Mutations in a nanobody against a Pseudomonas AbiTii domain-containing protein

The target is an AbiTii domain-containing protein from Pseudomonas.

Target sequence: MPNAFENYINAAQIACLSTHLPVSTKEDILRSSLLAQMSADKQPYHSIQAWHSHYSKALGKLGWVFTTEQLTEYTSSLGSTITLMELLQQVASPYAIPAQVWTALNEPGQPDQKKTVLRQSAFKPLPGQDRLLITIEVLIARSLTAIKKISLALETKPFNVTDDWLKHSFACQDILCPIQIRHSDASLKASYSSLRSTVTTKLGSHIQQLTFELPHP

Starting nanobody, numbered sequentially rather than by an antibody scheme: QVQLVESGGGMVQPGGSLRLSCAASGFTFNLYAMAWVRRAPGKGPEWVSTIFGDGKITYYADSVKGRFTISRDNAKNTLYLQMNSLKPEDTALYYCARQRRSLLFLFDVDYYYWGQGTQVTVSS

Predicted structure:
């Protein structure tokens, strides 16, 4: 009961929102961060850092405030491999992410439209540069003033992605730069309510196409 | 170099069918959403359909829903548009289009890279 969350795929974000939050608060978090991702994608970028800088700036303009930020870089050992699922579980482990999130992402069988949206949004090819940026964010919100964000970002050469892309095994040499892991504590200002209508209008139909609730037990 | 080469256009009677193909090269095909865009005589470009990189999610303009089917073969780097129950208003130059950047602008033709097009003419 104290850990009850509604979990969402929101473009390249996995959002875990407390069931105690008002519907309007859940929508404010999802829609503001969706628009920020779209804004970042619209700007020119040639690296993980550039995209993330655009994303953070867009969040700030929408009323997000970051009280802490920490960047950790990880370089895998020669001869080792790692998957996106392993990285996500590892970086999110201190934050007690609901087990239902991992169950939903590991679920075999039918075509998973939610995983397809996550994949298509997270995998950002850089045309003309023989590079692929992969970035996924996990967000945990208990209130507008108690939001934790963890982002994972990799740069690799482009590859043909399989249906089981979360379990694709990256060798050390496939990863072109140190893997970037960003942790932040955040809040969304109450004044965001004055932007709500504008944000919803700018998103249009993308809300229904890029935001999906994950199954509840 | 990115290339999108459309084929399969032609003249067909109302109610007929055509299948358009687009051969893609110069990029890793299954990373990109692909689309069909059409331009009717004297009109601006119209988004027709979009398909995600893995082929599992599709979107259609209301004017073509139920008549057109977008698909892709990622092993052959080929995009398809099956057009059934064709109408005179479907007459247009049809363009294969690749997502220019992120997927997040699915229905905006300005966020796609277009090929040269193939003509579809529906008339008696």
């Amino acid at each position: 009961m104290p850990n009850a969350f509604e979990n969402y795929i929101n473009a390249a974000q996995i959002a875990c929102l407390s069931t105690h939050l008002p519907v309007s608060t859940k929508e404010d978090i999802l829609r503001s961060s969706l628009l920020a991702q779209m804004s970042a994608d619209k700007q020119p970028y040639h690296s993980i850092q550039a995209w993330h800088s655009h994303y953070s700036k867009a969040l700030g303009k929408l009323g997000w405030v970051f009280t802490t930020e920490q960047l950790t870089e990880y370089t895998s050992s020669l001869g080792s491999t790692i998957t996106l699922m392993e990285l996500l579980q590892q970086v999110a482990s201190p934050y007690a992410i609901p087990a239902q999130v991992w169950t939903a992402l590991n679920e075999p069988g039918q075509p998973d439209q939610k995983k397809t949206v996550l994949r298509q949004s997270a995998f950002k090819p850089l045309p003309g540069q023989d590079r692929l940026l992969i970035t996924i964010e996990v967000l945990i919100a208990r209130s507008l003033t108690a939001i934790k964000k963890i982002s994972l970002a990799l740069e690799t050469k482009p590859f043909n992605v399989t249906d089981d892309w979360l379990k694709h095994s990256f060798a050390c040499q496939d990863i072109l730069c140190p893997i970037q892991i960003r942790h932040s504590d955040a809040s969304l200002k109450a004044s965001y309510s004055s932007l709500r209508s504008t944000v919803t209008t700018k998103l249009g139909s993308h809300i229904q196409q890029l935001t999906f609730e994950l199954p509840h037990p | 170099q990115v290339q999108l080469v459309e084929s399969g256009g032609g003249m067909v009677q109302p109610g007929g069918s055509l299948r358009l193909s687009c051969a893609a090269s110069g990029f890793t095909f299954n990373l990109y959403a692909m689309a069909w865009v059409r331009r009717a005589p004297g009109k601006g470009p119209e988004w027709v359909s979009t398909i995600f990189g893995d082929g599992k999610i599709t979107y259609y303009a209301d004017s073509v829903k139920g008549r057109f089917t977008i698909s892709r073969d990622n092993a052959k780097n080929t995009l398809y548009l099956q057009m059934n129950s064709l109408k005179p208003e479907d007459t247009a130059l049809y363009y294969c289009a690749r997502q220019r950047r992120s997927l997040l602008f699915l229905f905006d033709v300005d966020y796609y890279y277009w090929g040269q097009g193939t003509q579809v003419t529906v008339s008696s």

All structures and outcomes described here are computed predictions, and none has been measured.

The first variant carries I57S in CDR2, where Ile57 rests against the target's Gln113 and Thr116. In this model, the mutation appears to leave the nanobody far worse at binding. No reliable pose emerges, but serine is probably too small and polar to replace the isoleucine's packing.

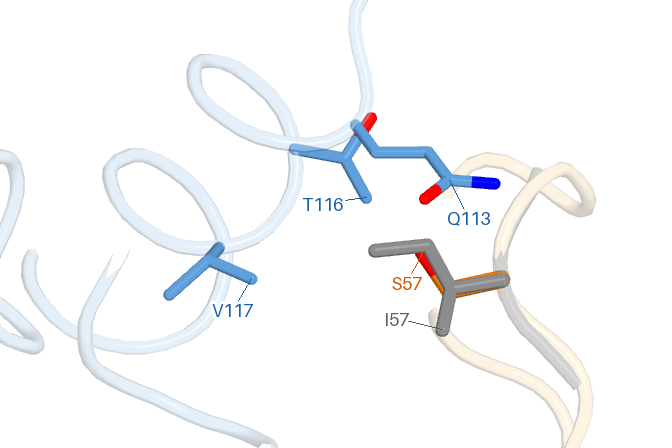
I57S overlaid on the parent's pose near target Gln113, Thr116 and Val117, with the old side chain gray, the new one orange and target residues blue. The close-ups each come from a single predicted structure, whose polar contacts are dashed; some don't hold up in repeat predictions, and the text doesn't count them.

S102Y changes a CDR3 serine that touches and hydrogen-bonds to target Asp41. Were the binder to take it on, the predicted result would be a large loss of binding. The complex becomes uncertain, perhaps because the site cannot fit an aromatic ring.

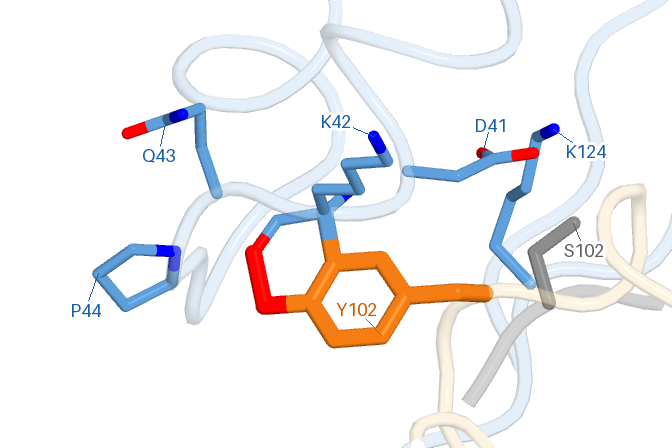
S102Y beside target Asp41, Lys42 and Lys124.

Y32L replaces the CDR1 tyrosine lying against target Pro125. This variant looks like a much worse binder than the parent sequence in the prediction, and it cannot be placed with confidence. Aromatic rings stack well on proline, which leucine may be unable to mimic.

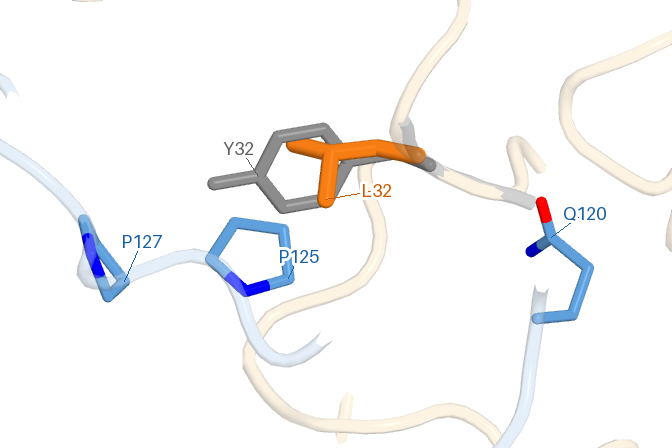
Y32L with target Gln120, Pro125 and Pro127.

In CDR3, L103D alters a leucine that leans on target Gln120. The computed effect is strongly unfavorable for binding. There is no dependable structure to inspect, though partly burying a charge is a plausible cost.

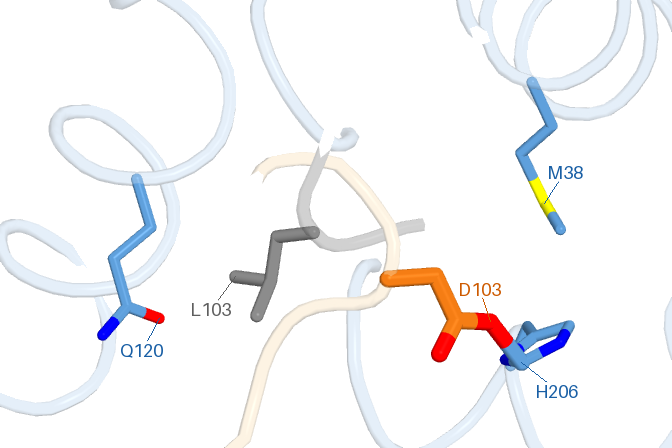
L103D among target Met38, Gln120 and His206.

D54N neutralizes a CDR2 aspartate that contacts and hydrogen-bonds to target Thr116, close to the like charge of target Asp163. Applied to this binder, it yields a far looser binder by prediction. The pose is unresolved, so the contacts cannot explain why removing an apparent repulsion hurts.

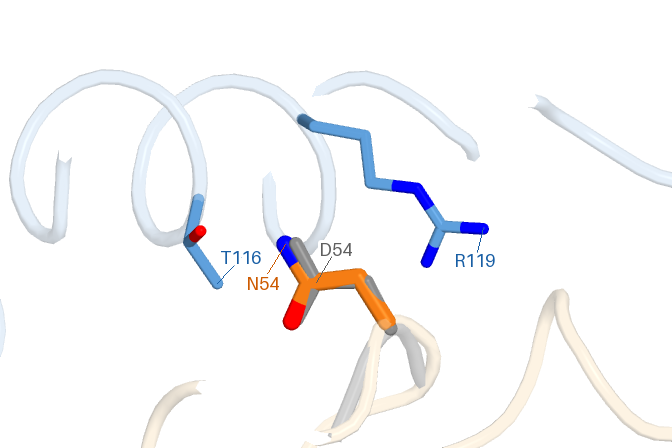
D54N overlaid on the parent's pose, with target Thr116 and Arg119.

L103Y puts a ring where Leu103 meets target Gln120. When it is introduced into the parent sequence, modelled binding is greatly weakened. No trustworthy pose results, and the added bulk may be more than this part of the loop can hold.

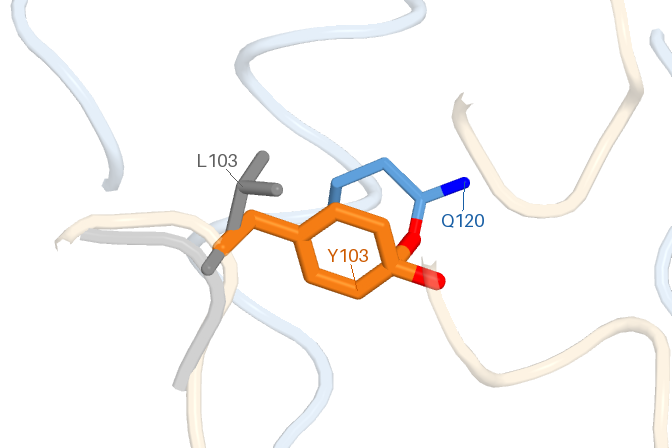
L103Y next to target Gln120.

Y111Q removes the CDR3 tyrosine that lies against target Lys42. In this model, it appears to leave the nanobody much worse at binding. Its placement is uncertain, but glutamine presumably offers the lysine's hydrocarbon stem less surface than a flat ring does.

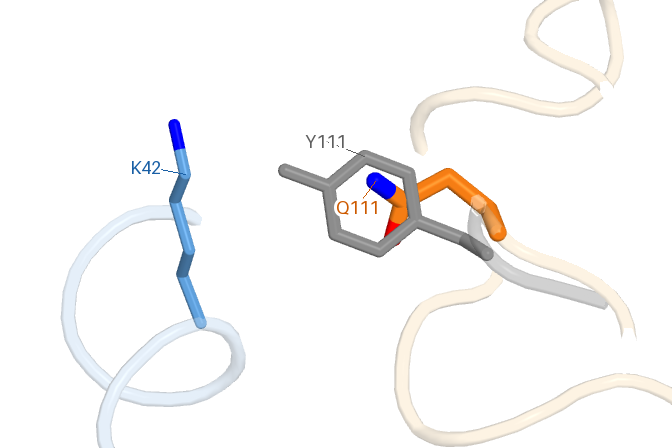
Y111Q overlaid on the parent's pose, with target Lys42.

F52L shrinks a CDR2 residue that touches target Thr116, Val117 and Gln120. Were the binder to adopt it, the expected result would be improved binding. Leu52 keeps the Thr116 and Gln120 contacts and gives up Val117, so the gain may reflect an easier fit for the smaller side chain. F52L joins the parent sequence.

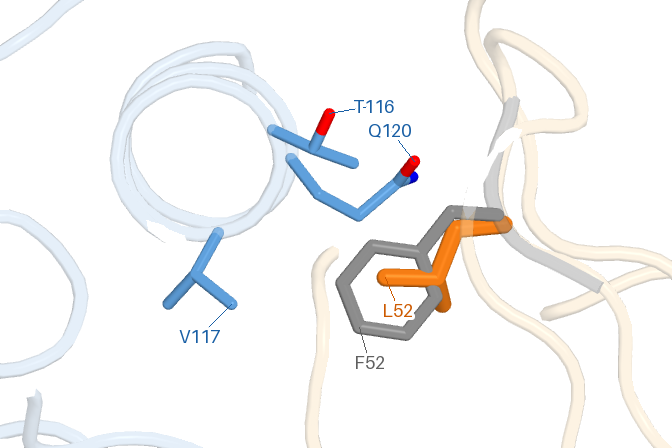
F52L against target Thr116, Val117 and Gln120.

R101G/L103S trims two CDR3 side chains. In the current parent, Arg101 hydrogen-bonds to the target backbone at Asp41, Lys42 and Gln43 and rests on target Tyr45, while Leu103 touches target Gln120 and Leu210. The variant looks like a better binder in the prediction, and both mutations are carried forward. Gly101 only grazes target Pro125 and Pro127, Ser103 just reaches target Asp41, and binder Tyr111 gains a hydrogen bond to target Lys42. The lighter loop may settle more comfortably, but this comparison cannot credit either mutation alone.

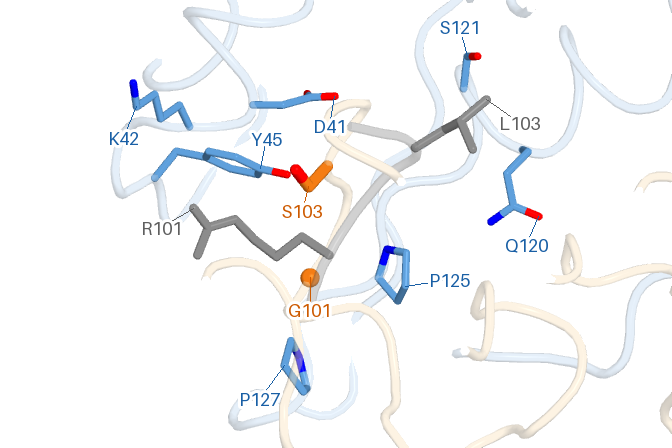
R101G/L103S with target Asp41, Lys42, Tyr45, Gln120, Pro125 and Pro127.

G101R restores arginine where glycine skims the target's two prolines, leaving Ser103 in place. The predicted effect is unfavorable for binding. Arg101 again bonds to the target backbone at Asp41 and Lys42, and binder Leu104 reaches target Ala11, but binder Tyr111 loses its hydrogen bond to Lys42. Glycine therefore helps in this background, possibly through its backbone freedom, and it stays.

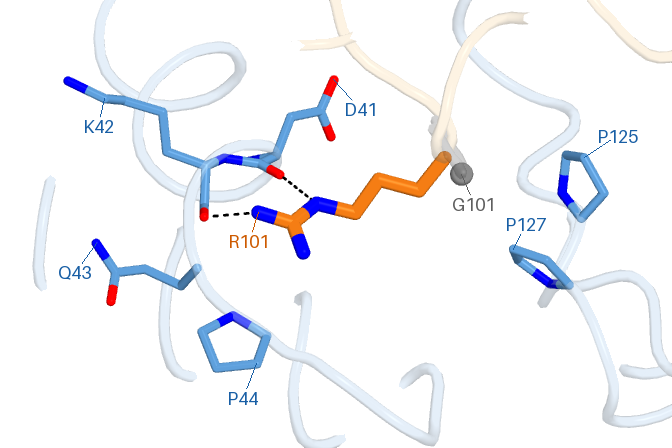
G101R near target Asp41, Lys42, Pro125 and Pro127.

G53N adds a side chain to the CDR2 glycine whose backbone hydrogen-bonds to target Gln120. Applied to the parent, it is predicted to yield a much looser binder. Asn53 keeps that bond, adds another to Gln120, and presses on both Gln120 and target Arg119. In CDR1, however, Thr28 leaves target Phe159 and Asn160, and Leu31 loses its backbone bond to Gln120. The local gains seem to come at the price of displacing the neighboring loop.

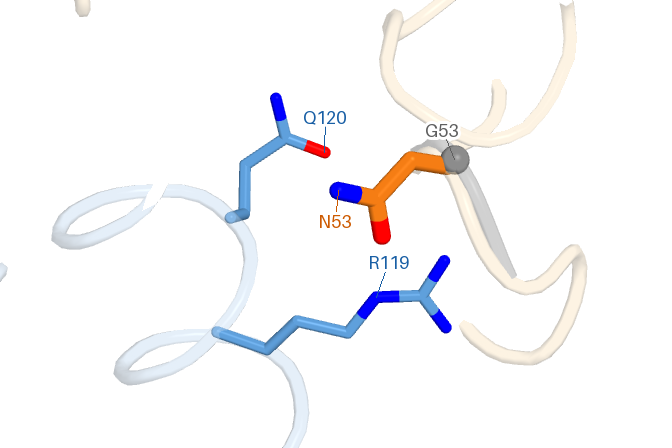
G53N beside target Arg119 and Gln120.

D54N returns in the updated parent, where Asp54 still bonds to target Thr116 near target Asp163. When it is introduced, computed binding is again sharply weakened. Asn54 hydrogen-bonds to both residues, and binder Ser102 to target Asp41, but binder Leu52 and Phe107 lose their packing on target Gln120 and His206, respectively. The aspartate may help seat the nanobody so that other residues pack well.

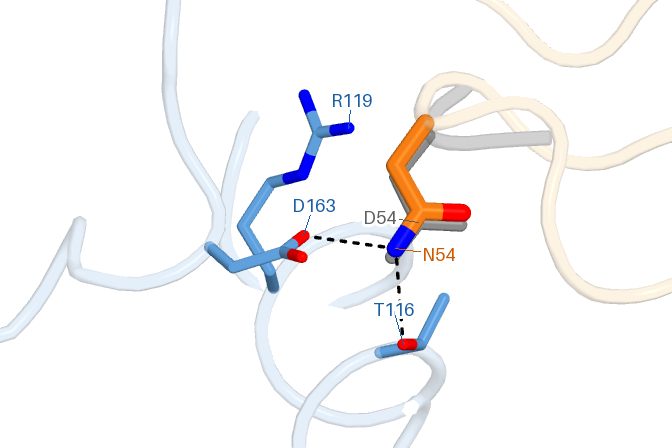
D54N with target Thr116, Arg119 and Asp163.

S103Y enlarges the serine that brushes target Asp41. In this model, it appears to leave the nanobody worse at binding. Tyr103 finds no consistent partner, and although binder Ser102 gains a hydrogen bond to Asp41, binder Leu104 comes away from target Ser121. As with L103Y, the ring probably disturbs the loop.

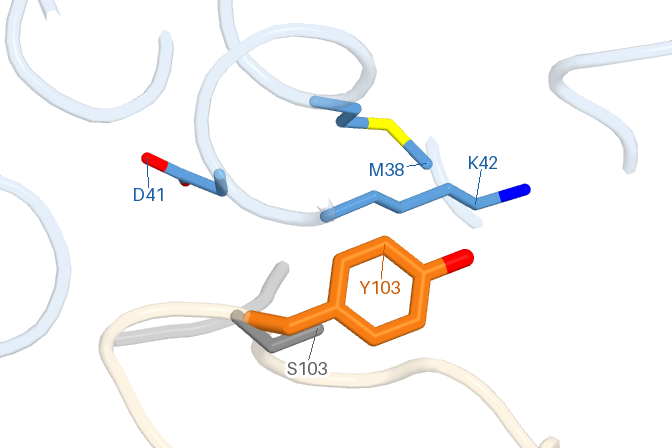
S103Y near target Met38, Asp41 and Lys42.

F105D puts a charge in place of the CDR3 phenylalanine resting on target Met38 and Lys42. Were the binder to take it on, predicted binding would improve. Asp105 stays against Lys42 and forms a salt bridge with it, while the Met38 contact and binder Tyr111's hydrogen bond to Lys42 disappear. Pairing the lysine's charge likely outweighs those losses, and F105D enters the parent sequence.

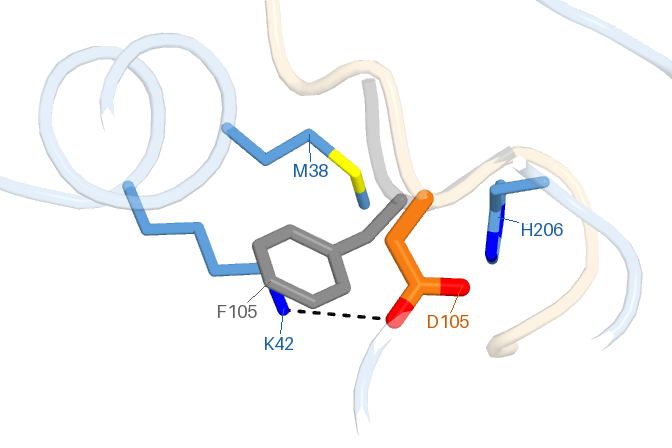
F105D with target Met38, Lys42 and His206.

L31F/L104A alters two leucines. Leu31 in CDR1 nestles among target Phe123, Pro125, Leu132 and Pro158, and Leu104 in CDR3 among target Met38, Ser121 and Leu210. Their backbones hydrogen-bond to target Gln120 and His206, respectively. As modelled, the variant looks like a far worse binder than the parent sequence, and it has no settled pose. Crowding at position 31, lost packing at 104, or both could be responsible.

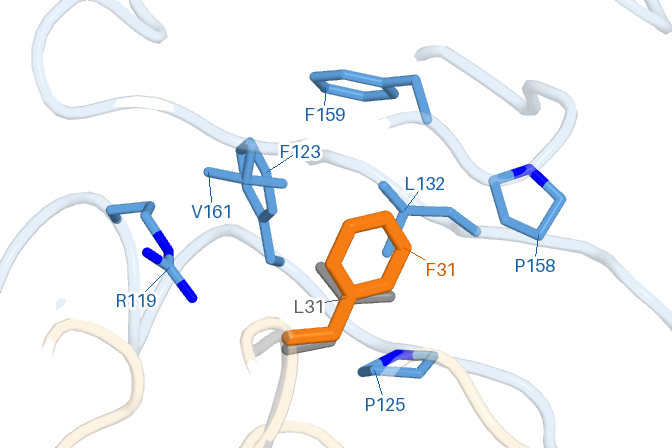
L31F among target Phe123, Pro125, Leu132 and Pro158.

L104W/L106V changes the same well-packed Leu104 along with binder Leu106, which scarcely reaches target His206. The computed effect is unfavorable for binding. Trp104 retains only the Leu210 contact, Val106 lightly brushes target His206 and Gln209, and binder Leu31 slips off target Phe123. Tryptophan may be too large for the site, though its effect cannot be separated from the valine's.

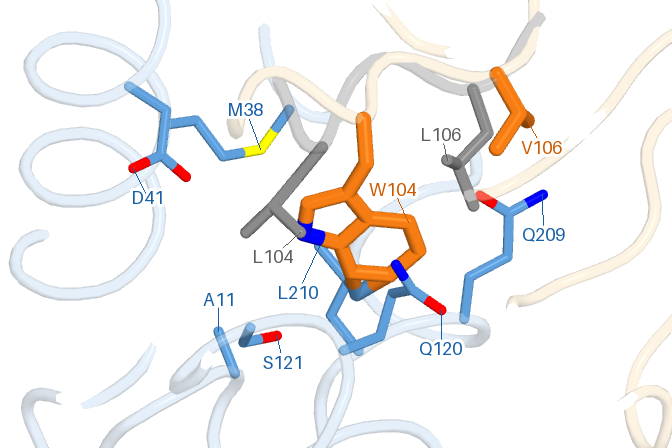
L104W/L106V with target Met38, Ser121, Gln209 and Leu210.

S102A removes the hydroxyl from Ser102, which now hydrogen-bonds to target Tyr45 and touches target Lys124. Applied to the parent sequence, it yields a binder predicted to be about equivalent, and serine is retained. Ala102 keeps only the Lys124 contact. Taken with S102Y, this suggests that small size matters more here than the hydrogen bond.

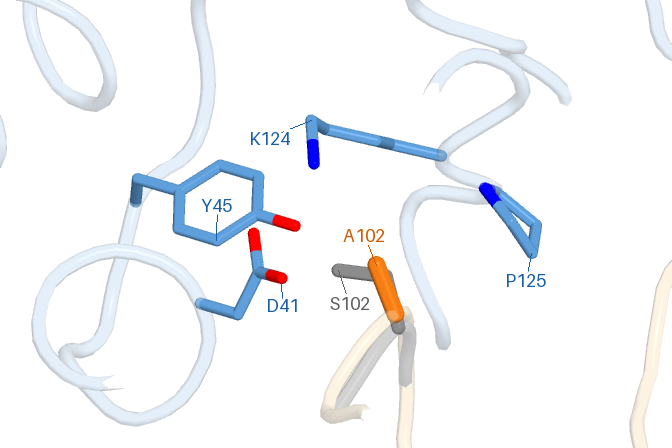
S102A near target Asp41, Tyr45, Lys124 and Pro125.

The best design overall carries F52L/R101G/L103S/F105D and is predicted to bind far better than the starting nanobody, with a confidently modelled interface.

Final sequence: QVQLVESGGGMVQPGGSLRLSCAASGFTFNLYAMAWVRRAPGKGPEWVSTILGDGKITYYADSVKGRFTISRDNAKNTLYLQMNSLKPEDTALYYCARQRGSSLDLFDVDYYYWGQGTQVTVSS

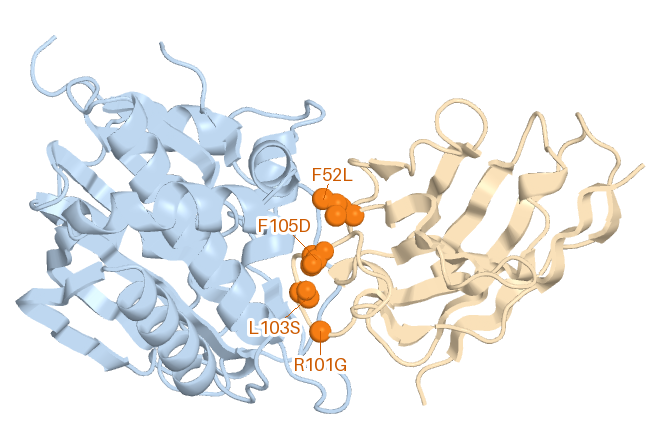
The whole final complex, with the target pale blue, the binder pale orange and the side chains that differ from the start as orange spheres.

Against this target, the predictions favor a binder that surrounds target Gln120 with hydrogen bonds, supplied by Gln99 and the backbones of Leu31 and Gly53. Around that center they favor medium-sized aliphatic side chains at binder positions 52 and 57, near target Thr116. The same seems true of 31 and 104 on their largely hydrophobic patches, although those were changed only in pairs. Tyrosines at binder positions 32 and 111 suit target Pro125 and Lys42. Aspartate is preferred at 105, where it pairs with Lys42, and at 54, despite the nearby negative charge.

Elsewhere in the binder, the predictions favor small residues: glycine at 53 and 101, serine or alanine at 102, and serine at 103 alongside Gly101. They argue against aromatic bulk at 102 or 103, negative charge at 103, and new hydrogen bonds gained at the expense of packing in neighboring positions.